# Mutational analysis of a minibinder against a DUF6504 domain-containing protein

The target is a DUF6504 domain-containing protein from a Bacillota bacterium.

Target sequence: MKVRQRQIEVLLDQQGEPASFSWPGQREVVAEIIDKWWEGGRWWAGEGEMIVYRLLTRRGGLYEIHFHSGEGTWWLDRVFD

Starting binder sequence: EEFVESATIGGIEAEVWVRDEGDHLVLSLRNRDTGTTLVVVRYDKDDLDRPASYRVSSPGERLRGNRDELEAIFRSAIRRYRAR

Structure prediction before any mutation:
Amino acid sequence: MKVRQRQIEVLLDQQGEPASFSWPGQREVVAEIIDKWWEGGRWWAGEGEMIVYRLLTRRGGLYEIHFHSGEGTWWLDRVFD
Amino acid sequence: EEFVESATIGGIEAEVWVRDEGDHLVLSLRNRDTGTTLVVVRYDKDDLDRPASYRVSSPGERLRGNRDELEAIFRSAIRRYRAR
Repeated sequence: MKVRQRQIEVLLDQQGEPASFSWPGQREVVAEIIDKWWEGGRWWAGEGEMIVYRLLTRRGGLYEIHFHSGEGTWWLDRVFD
Repeated sequence: EEFVESATIGGIEAEVWVRDEGDHLVLSLRNRDTGTTLVVVRYDKDDLDRPASYRVSSPGERLRGNRDELEAIFRSAIRRYRAR
């Protein structure tokens, strides 16, 4: 299933990595960070970078979320069935 | 997609591969020994002097600070690719 980007609230662990996040109607607790990568436009021009996470939750869901470093906001990009 | 040239960056022996996507050229920097993609950069064909976007994979994390070297490698690869 594909979701249009939605701003979410993310709580971080002591290392600054996602520990849980809100998805409408429910809270997901992160069990494992499957993958992490960096995306952006023109990094040499100072355009903001996104830190993207692929997460496995304790309920067994697979999600992609990102942090937009320029805005300081978190977004849900994708929910996998 | 096509192999274009080898490069060494950040202590990694790498290869540059180019894929033509119509409006864009997509360049991939790959670890030569493992084949793992480290960095992907997209160029608009109407502006090949600078990339439009990038992605750095987890194995490529240490290259995030090597901007000038990456740009030089990709510029060289574009030049070689276009000379074919």

All structures and effects described here are computed, not measured by experiment.

## Step 1. V41->A + Y54->F

Binder V41, on strand 4, grazes target W43. Y54, on strand 5, lies against target E39, G40 and W43, hydrogen-bonding to E49 and, backbone to backbone, to G40. Mutating both seems to hurt predicted binding greatly relative to the template, the best design so far. F54 keeps everything but the E49 bond, and A41 makes no lasting contact. The missing hydroxyl or the shortened valine could be responsible.

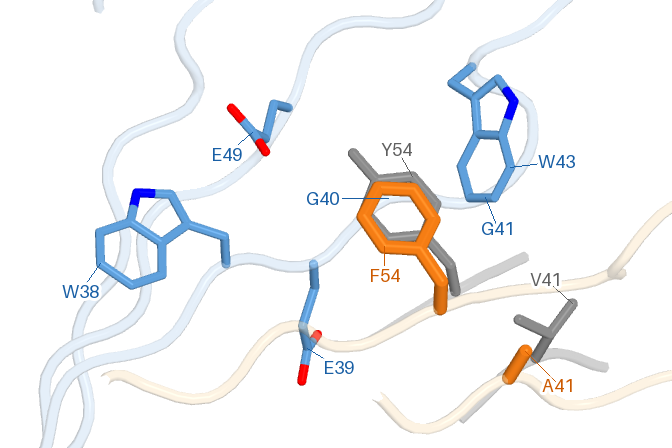
Y54->F and V41->A near target G40, W43 and E49, with old side chains gray, new ones orange and target residues blue. Only one of the repeated predictions is pictured each time, with dashes for its possible hydrogen bonds; only those that persist from model to model count as bonds in the text.

## Step 2. P51->M + Y54->L + S58->Q

Besides Y54, this step changes two binder loop residues: P51, which rests on target W44, and S58, which skims target D35, K36 and W38. Modelled affinity falls steeply. The variant cannot be placed reliably; losing the tyrosine ring or the proline's rigidity may contribute.

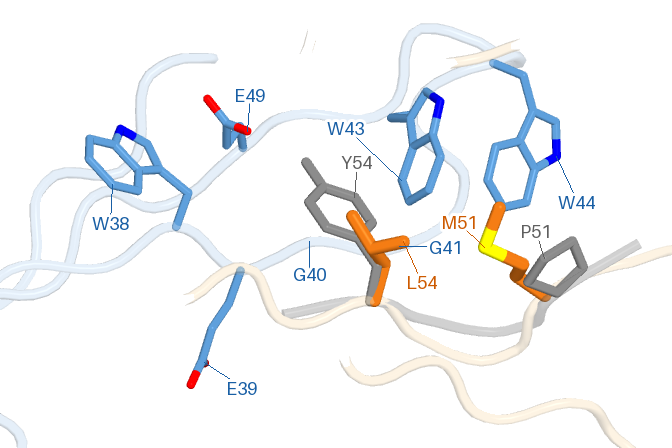
Y54->L and P51->M, overlaid on the template's pose, near target W43, W44 and E49.

## Step 3. A52->P + V56->I + E71->R

Binder loop residue A52 brushes target G41 and R42, strand residue V56 meets target W38 through backbone and side chain, and helix residue E71 has no lasting contact. Should the binder carry these mutations, its affinity is predicted to rise, so this variant becomes the template.

P52 gains backbone hydrogen bonds with target R42 and W43 and, like R71, touches W44. I56 additionally reaches target W43, as do binder V39 and V41, while P51 meets target R42. A stiffer loop and fuller nonpolar packing plausibly help, though no single mutation can be credited.

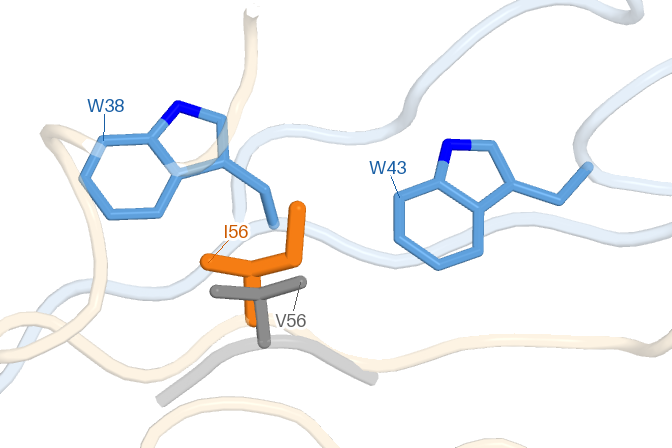
V56->I beside target W38 and W43.

## Step 4. D33->N + G65->S + R71->E

Binder loop residues D33 and G65 make no persistent target contact, whereas R71 leans on target W44. This variant's computed binding is on par with that of the template, which is retained. N33 and S65 remain uninvolved and E71 still touches W44, suggesting that this contact does not need a positive charge.

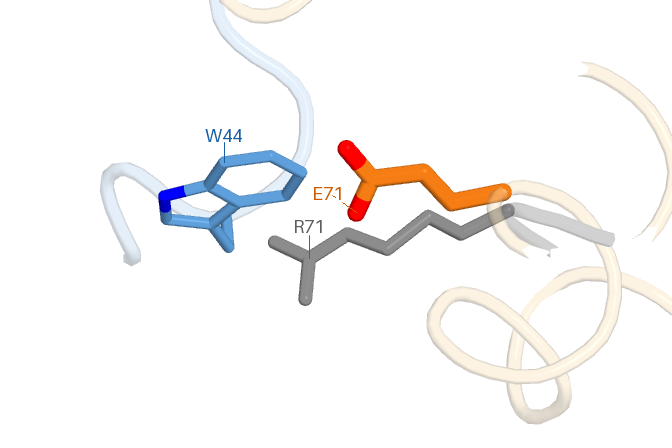
R71->E beside target W44.

## Step 5. D33->N + R55->K

D33->N now accompanies a change at binder R55, which lies against target W37 from strand 5. The predicted effect is neutral, and neither mutation is kept. N33 again stays clear, and K55 preserves the W37 contact, presumably because lysine is also long and positively charged.

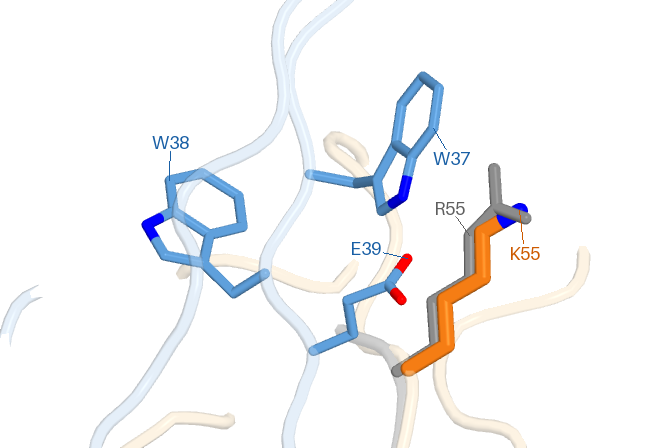
R55->K near target W37, W38 and E39.

## Step 6. S57->V

Binder S57, just beyond strand 5, lightly touches target K36, W37 and W38. Taken on its own, S57->V appears to disfavor modelled binding strongly. No dependable complex emerges. Serine's slight contacts do not explain this, though a branched side chain might distort the loop.

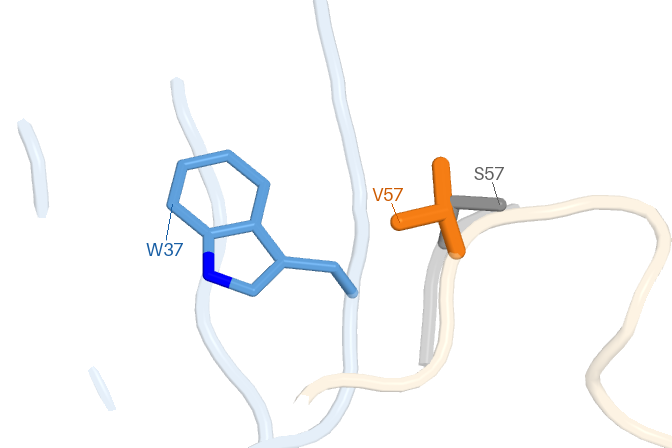
S57->V beside target W37.

## Step 7. R64->Y

From a binder loop, R64 lies across target W38 and forms a salt bridge with target E49. The mutation seems to hurt predicted binding badly, leaving the binder's position uncertain. Tyrosine could cover a tryptophan but cannot supply the charge pair, which is the likely loss.

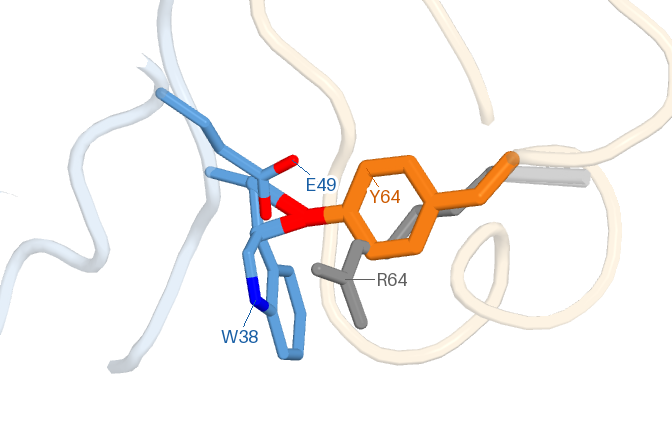
R64->Y near target W38 and E49.

## Step 8. V41->A + S53->G + R71->E

Binder V41 contacts target W43, S53 skims target G40, G41 and R42 from strand 5, and R71 touches target W44. With these mutations, expected affinity drops sharply.

A41 and binder V39 both lose W43, and P52 loses its backbone bonds, although E71 retains W44 and binder R67 gains a salt bridge to target E49. G53 only grazes target G40 and G41. Since R71->E was tolerated in step 4, the smaller alanine or flexible glycine is the likelier cause.

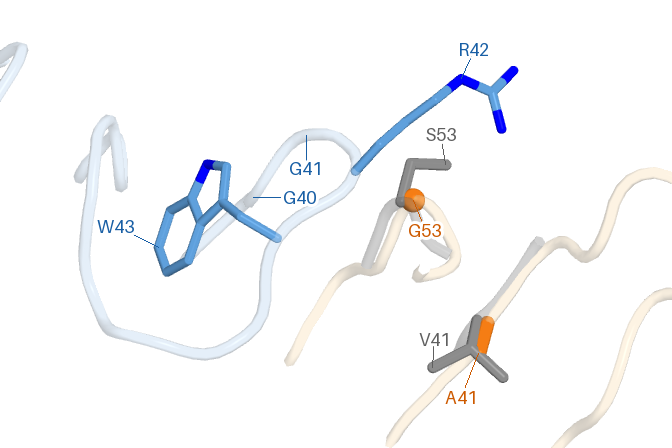
S53->G and V41->A near target G40, G41, R42 and W43.

## Step 9. R55->L

Binder R55 rests against target W37. Should leucine replace it, affinity is predicted to fall far, and no trustworthy arrangement is found. Given that lysine was accepted, the position probably needs length or positive charge, perhaps because target E39 is nearby.

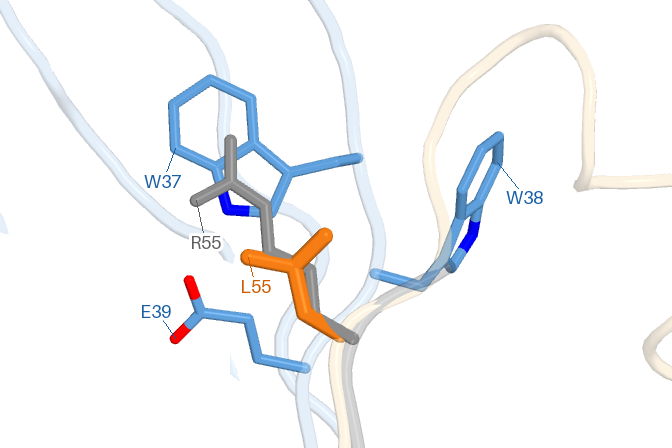
R55->L near target W37, W38 and E39.

## Step 10. E61->D

Binder loop residue E61 lies against target W38. The aspartate variant's modelled binding is weaker than the template's. D61 still touches W38, so the contacts give no clear explanation, but the shorter chain may cover the ring less well.

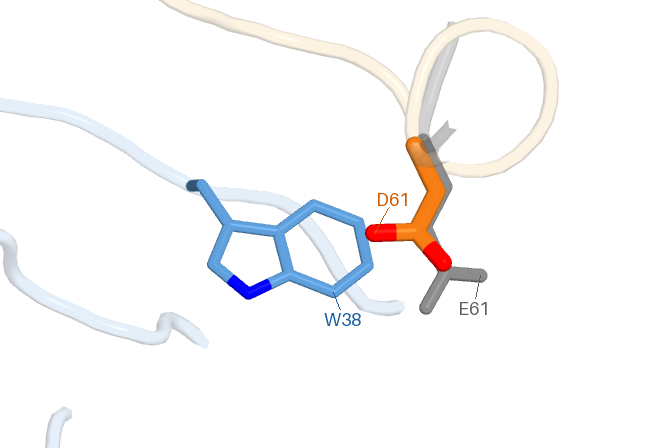
E61->D beside target W38.

## Step 11. R67->V

In the binder's helix, R67 contacts target W43 and W44. The computed effect of valine is favorable, and it enters the template. V67 touches the same tryptophans; a compact nonpolar group probably suits them while avoiding the cost of immobilizing a long, charged chain.

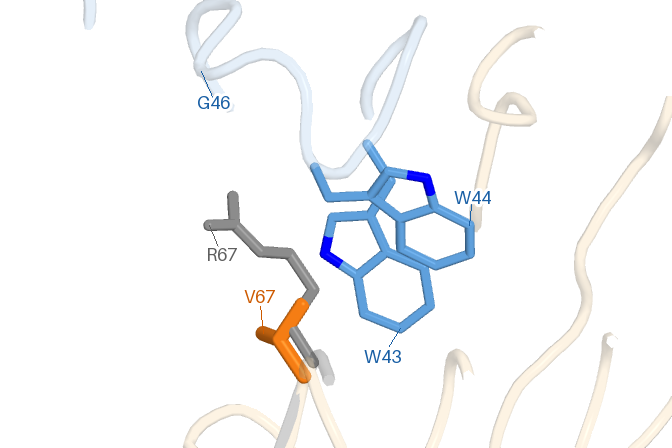
R67->V near target W43 and W44.

## Step 12. V41->Y + P51->L + S58->R

Binder V41 meets target W43, P51 sits against target R42 and W44, and S58 brushes target D35, K36 and W38. Taken together, these mutations appear to disfavor predicted binding heavily, with no reliable placement. Each adds bulk, so crowding is plausible, but their effects cannot be separated.

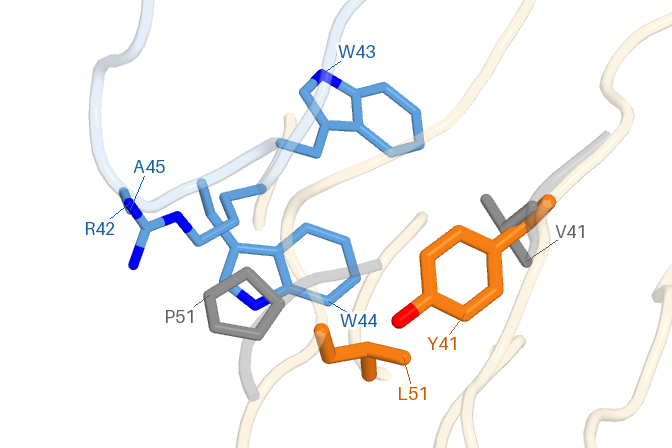
P51->L and V41->Y, overlaid on the template's pose, near target R42, W43 and W44.

## Step 13. Y54->I + S57->F + R71->F

Binder Y54 bonds to target G40 and E49 while touching E39 and W43, S57 skims target K36 through W38, and R71 meets target W44. The combination seems very harmful to modelled binding, and the complex becomes uncertain. Isoleucine lacks tyrosine's ring and hydroxyl, but position 57 has also proved sensitive, so the cause is ambiguous.

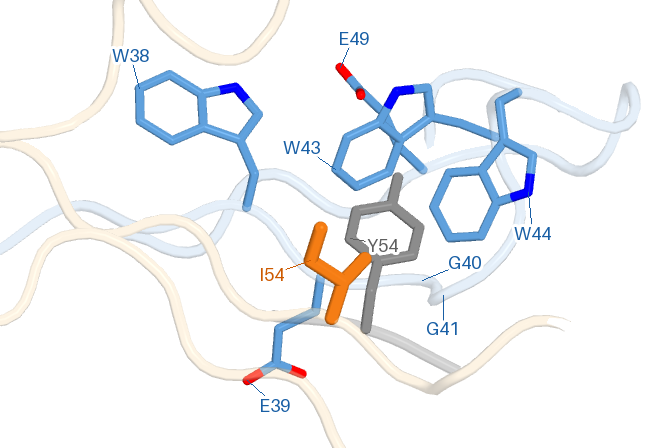
Y54->I near target G40, W43 and E49.

## Step 14. R50->E

Binder loop residue R50 lies against target R42, bringing like charges together. When it becomes glutamate, predicted affinity falls steeply, and the binder finds no convincing position. The contacts do not explain this, since reversing the charge should relieve repulsion.

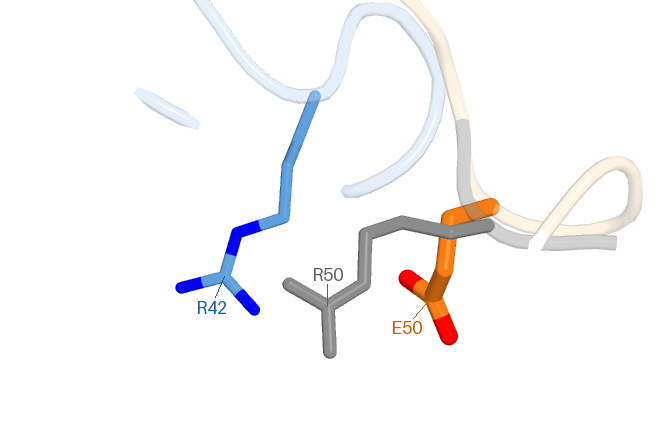
R50->E, overlaid on the template's pose, beside target R42.

## Step 15. H24->E + R50->E

The same mutation opposite target R42 is paired with one at binder H24, a strand 3 residue without lasting target contact. Should the binder carry both, its affinity is expected to rise, and both join the template.

E50 now forms a salt bridge with R42, while E24 stays off the target. The charge pair looks useful but was insufficient alone. E24 evidently matters in this combination, for reasons the contacts do not reveal.

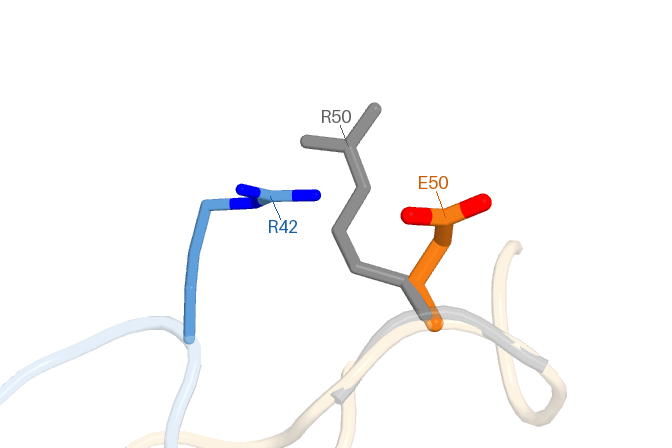
R50->E beside target R42.

## Step 16. V39->I

Binder V39, on strand 4, touches target W43. The isoleucine variant's computed binding is much weaker than the template's. I39 keeps W43, and binder R55 and F74 gain contact with target E39 and W44, respectively. However, backbone bonds from binder P52 to target R42 and binder S58 to target K36 disappear, suggesting that the extra bulk shifts the chains out of alignment.

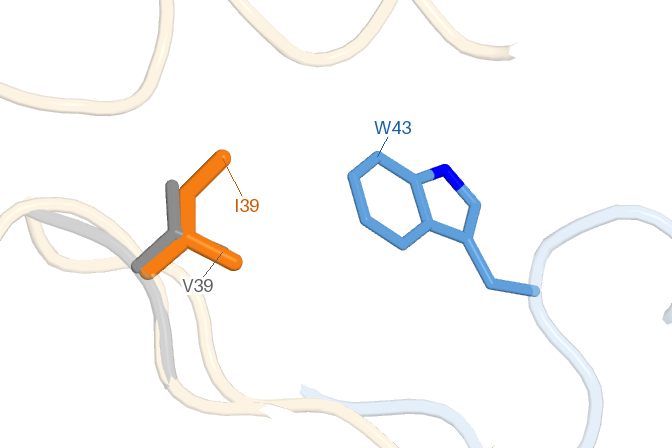
V39->I beside target W43.

## Step 17. E69->D

Binder helix residue E69 has no persistent target contact. The predicted effect of aspartate is severely detrimental, with no credible complex. Interface contacts offer no explanation; aspartate's lower helix propensity is one possibility.

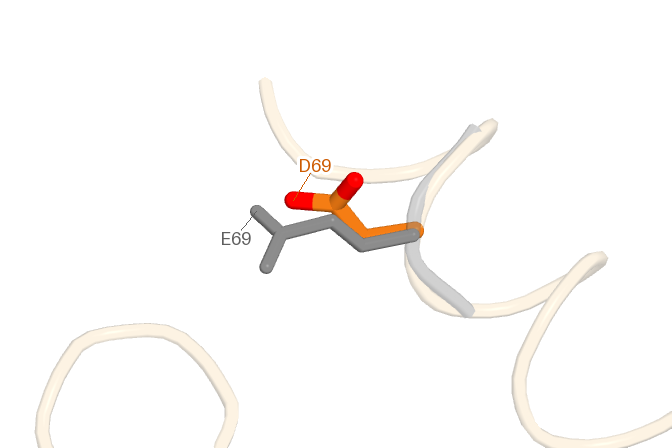
E69->D, overlaid on the template's pose, with no target residue close enough to draw.

## Step 18. Y54->K

Binder Y54 lies against target E39, G40 and W43 and hydrogen-bonds to G40 and E49. Taken on its own, lysine appears to disfavor modelled binding greatly, leaving the placement unresolved. Although it could pair with either glutamate, it probably cannot replace a flat ring tipped with a hydroxyl, consistent with every other variant altered here.

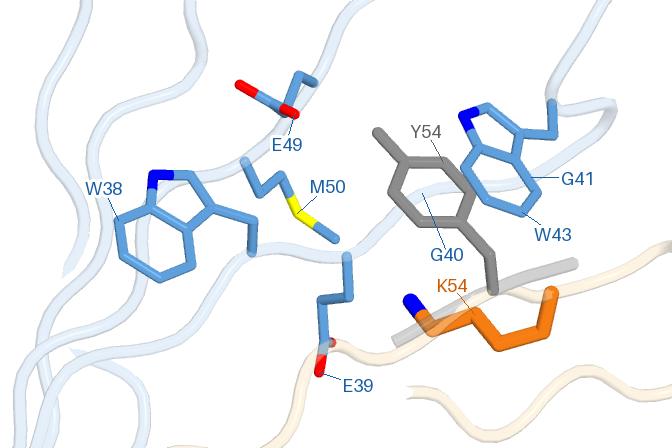
Y54->K, overlaid on the template's pose, near target E39, G40, W43 and E49.

## What the target asks of a binder

The best design comes from step 15 and carries H24->E + R50->E + A52->P + V56->I + R67->V + E71->R. It has a confidently modelled interface and is predicted to bind far better than the starting design.

Final binder sequence: EEFVESATIGGIEAEVWVRDEGDELVLSLRNRDTGTTLVVVRYDKDDLDEPPSYRISSPGERLRGNVDELRAIFRSAIRRYRAR

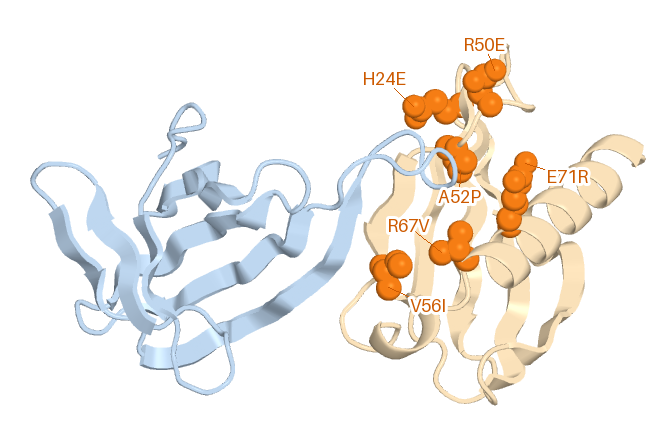
The final complex, with the target pale blue, the binder pale orange and side chains that differ from the start as orange spheres.

The predictions favor a binder that follows the target's backbone from K36 to W43, hydrogen-bonding through binder P52, Y54, I56 and S58, and that covers its tryptophans. Target W43 is met by nonpolar binder residues V39, V41, I56, V67 and L70, together with Y54. Target W44 is met by binder Y43, P51, P52, V67 and R71, the last tolerating glutamate. Target W38 takes binder I56, E61 and R64.

Around this core, the predictions favor tyrosine at binder position 54 and arginine at 64, both engaging target E49, and arginine or lysine at 55, near target W37 and E39. Glutamate at 50 complements target R42, but is favored only alongside E24.

They argue against enlarging binder V39, shortening E61 or E69, or placing valine at 57, leucine at 55 or tyrosine at 64. Every variant that replaces Y54 also fares poorly, as do those altering V41, P51, S53 or S58, although these last four are changed only in combinations.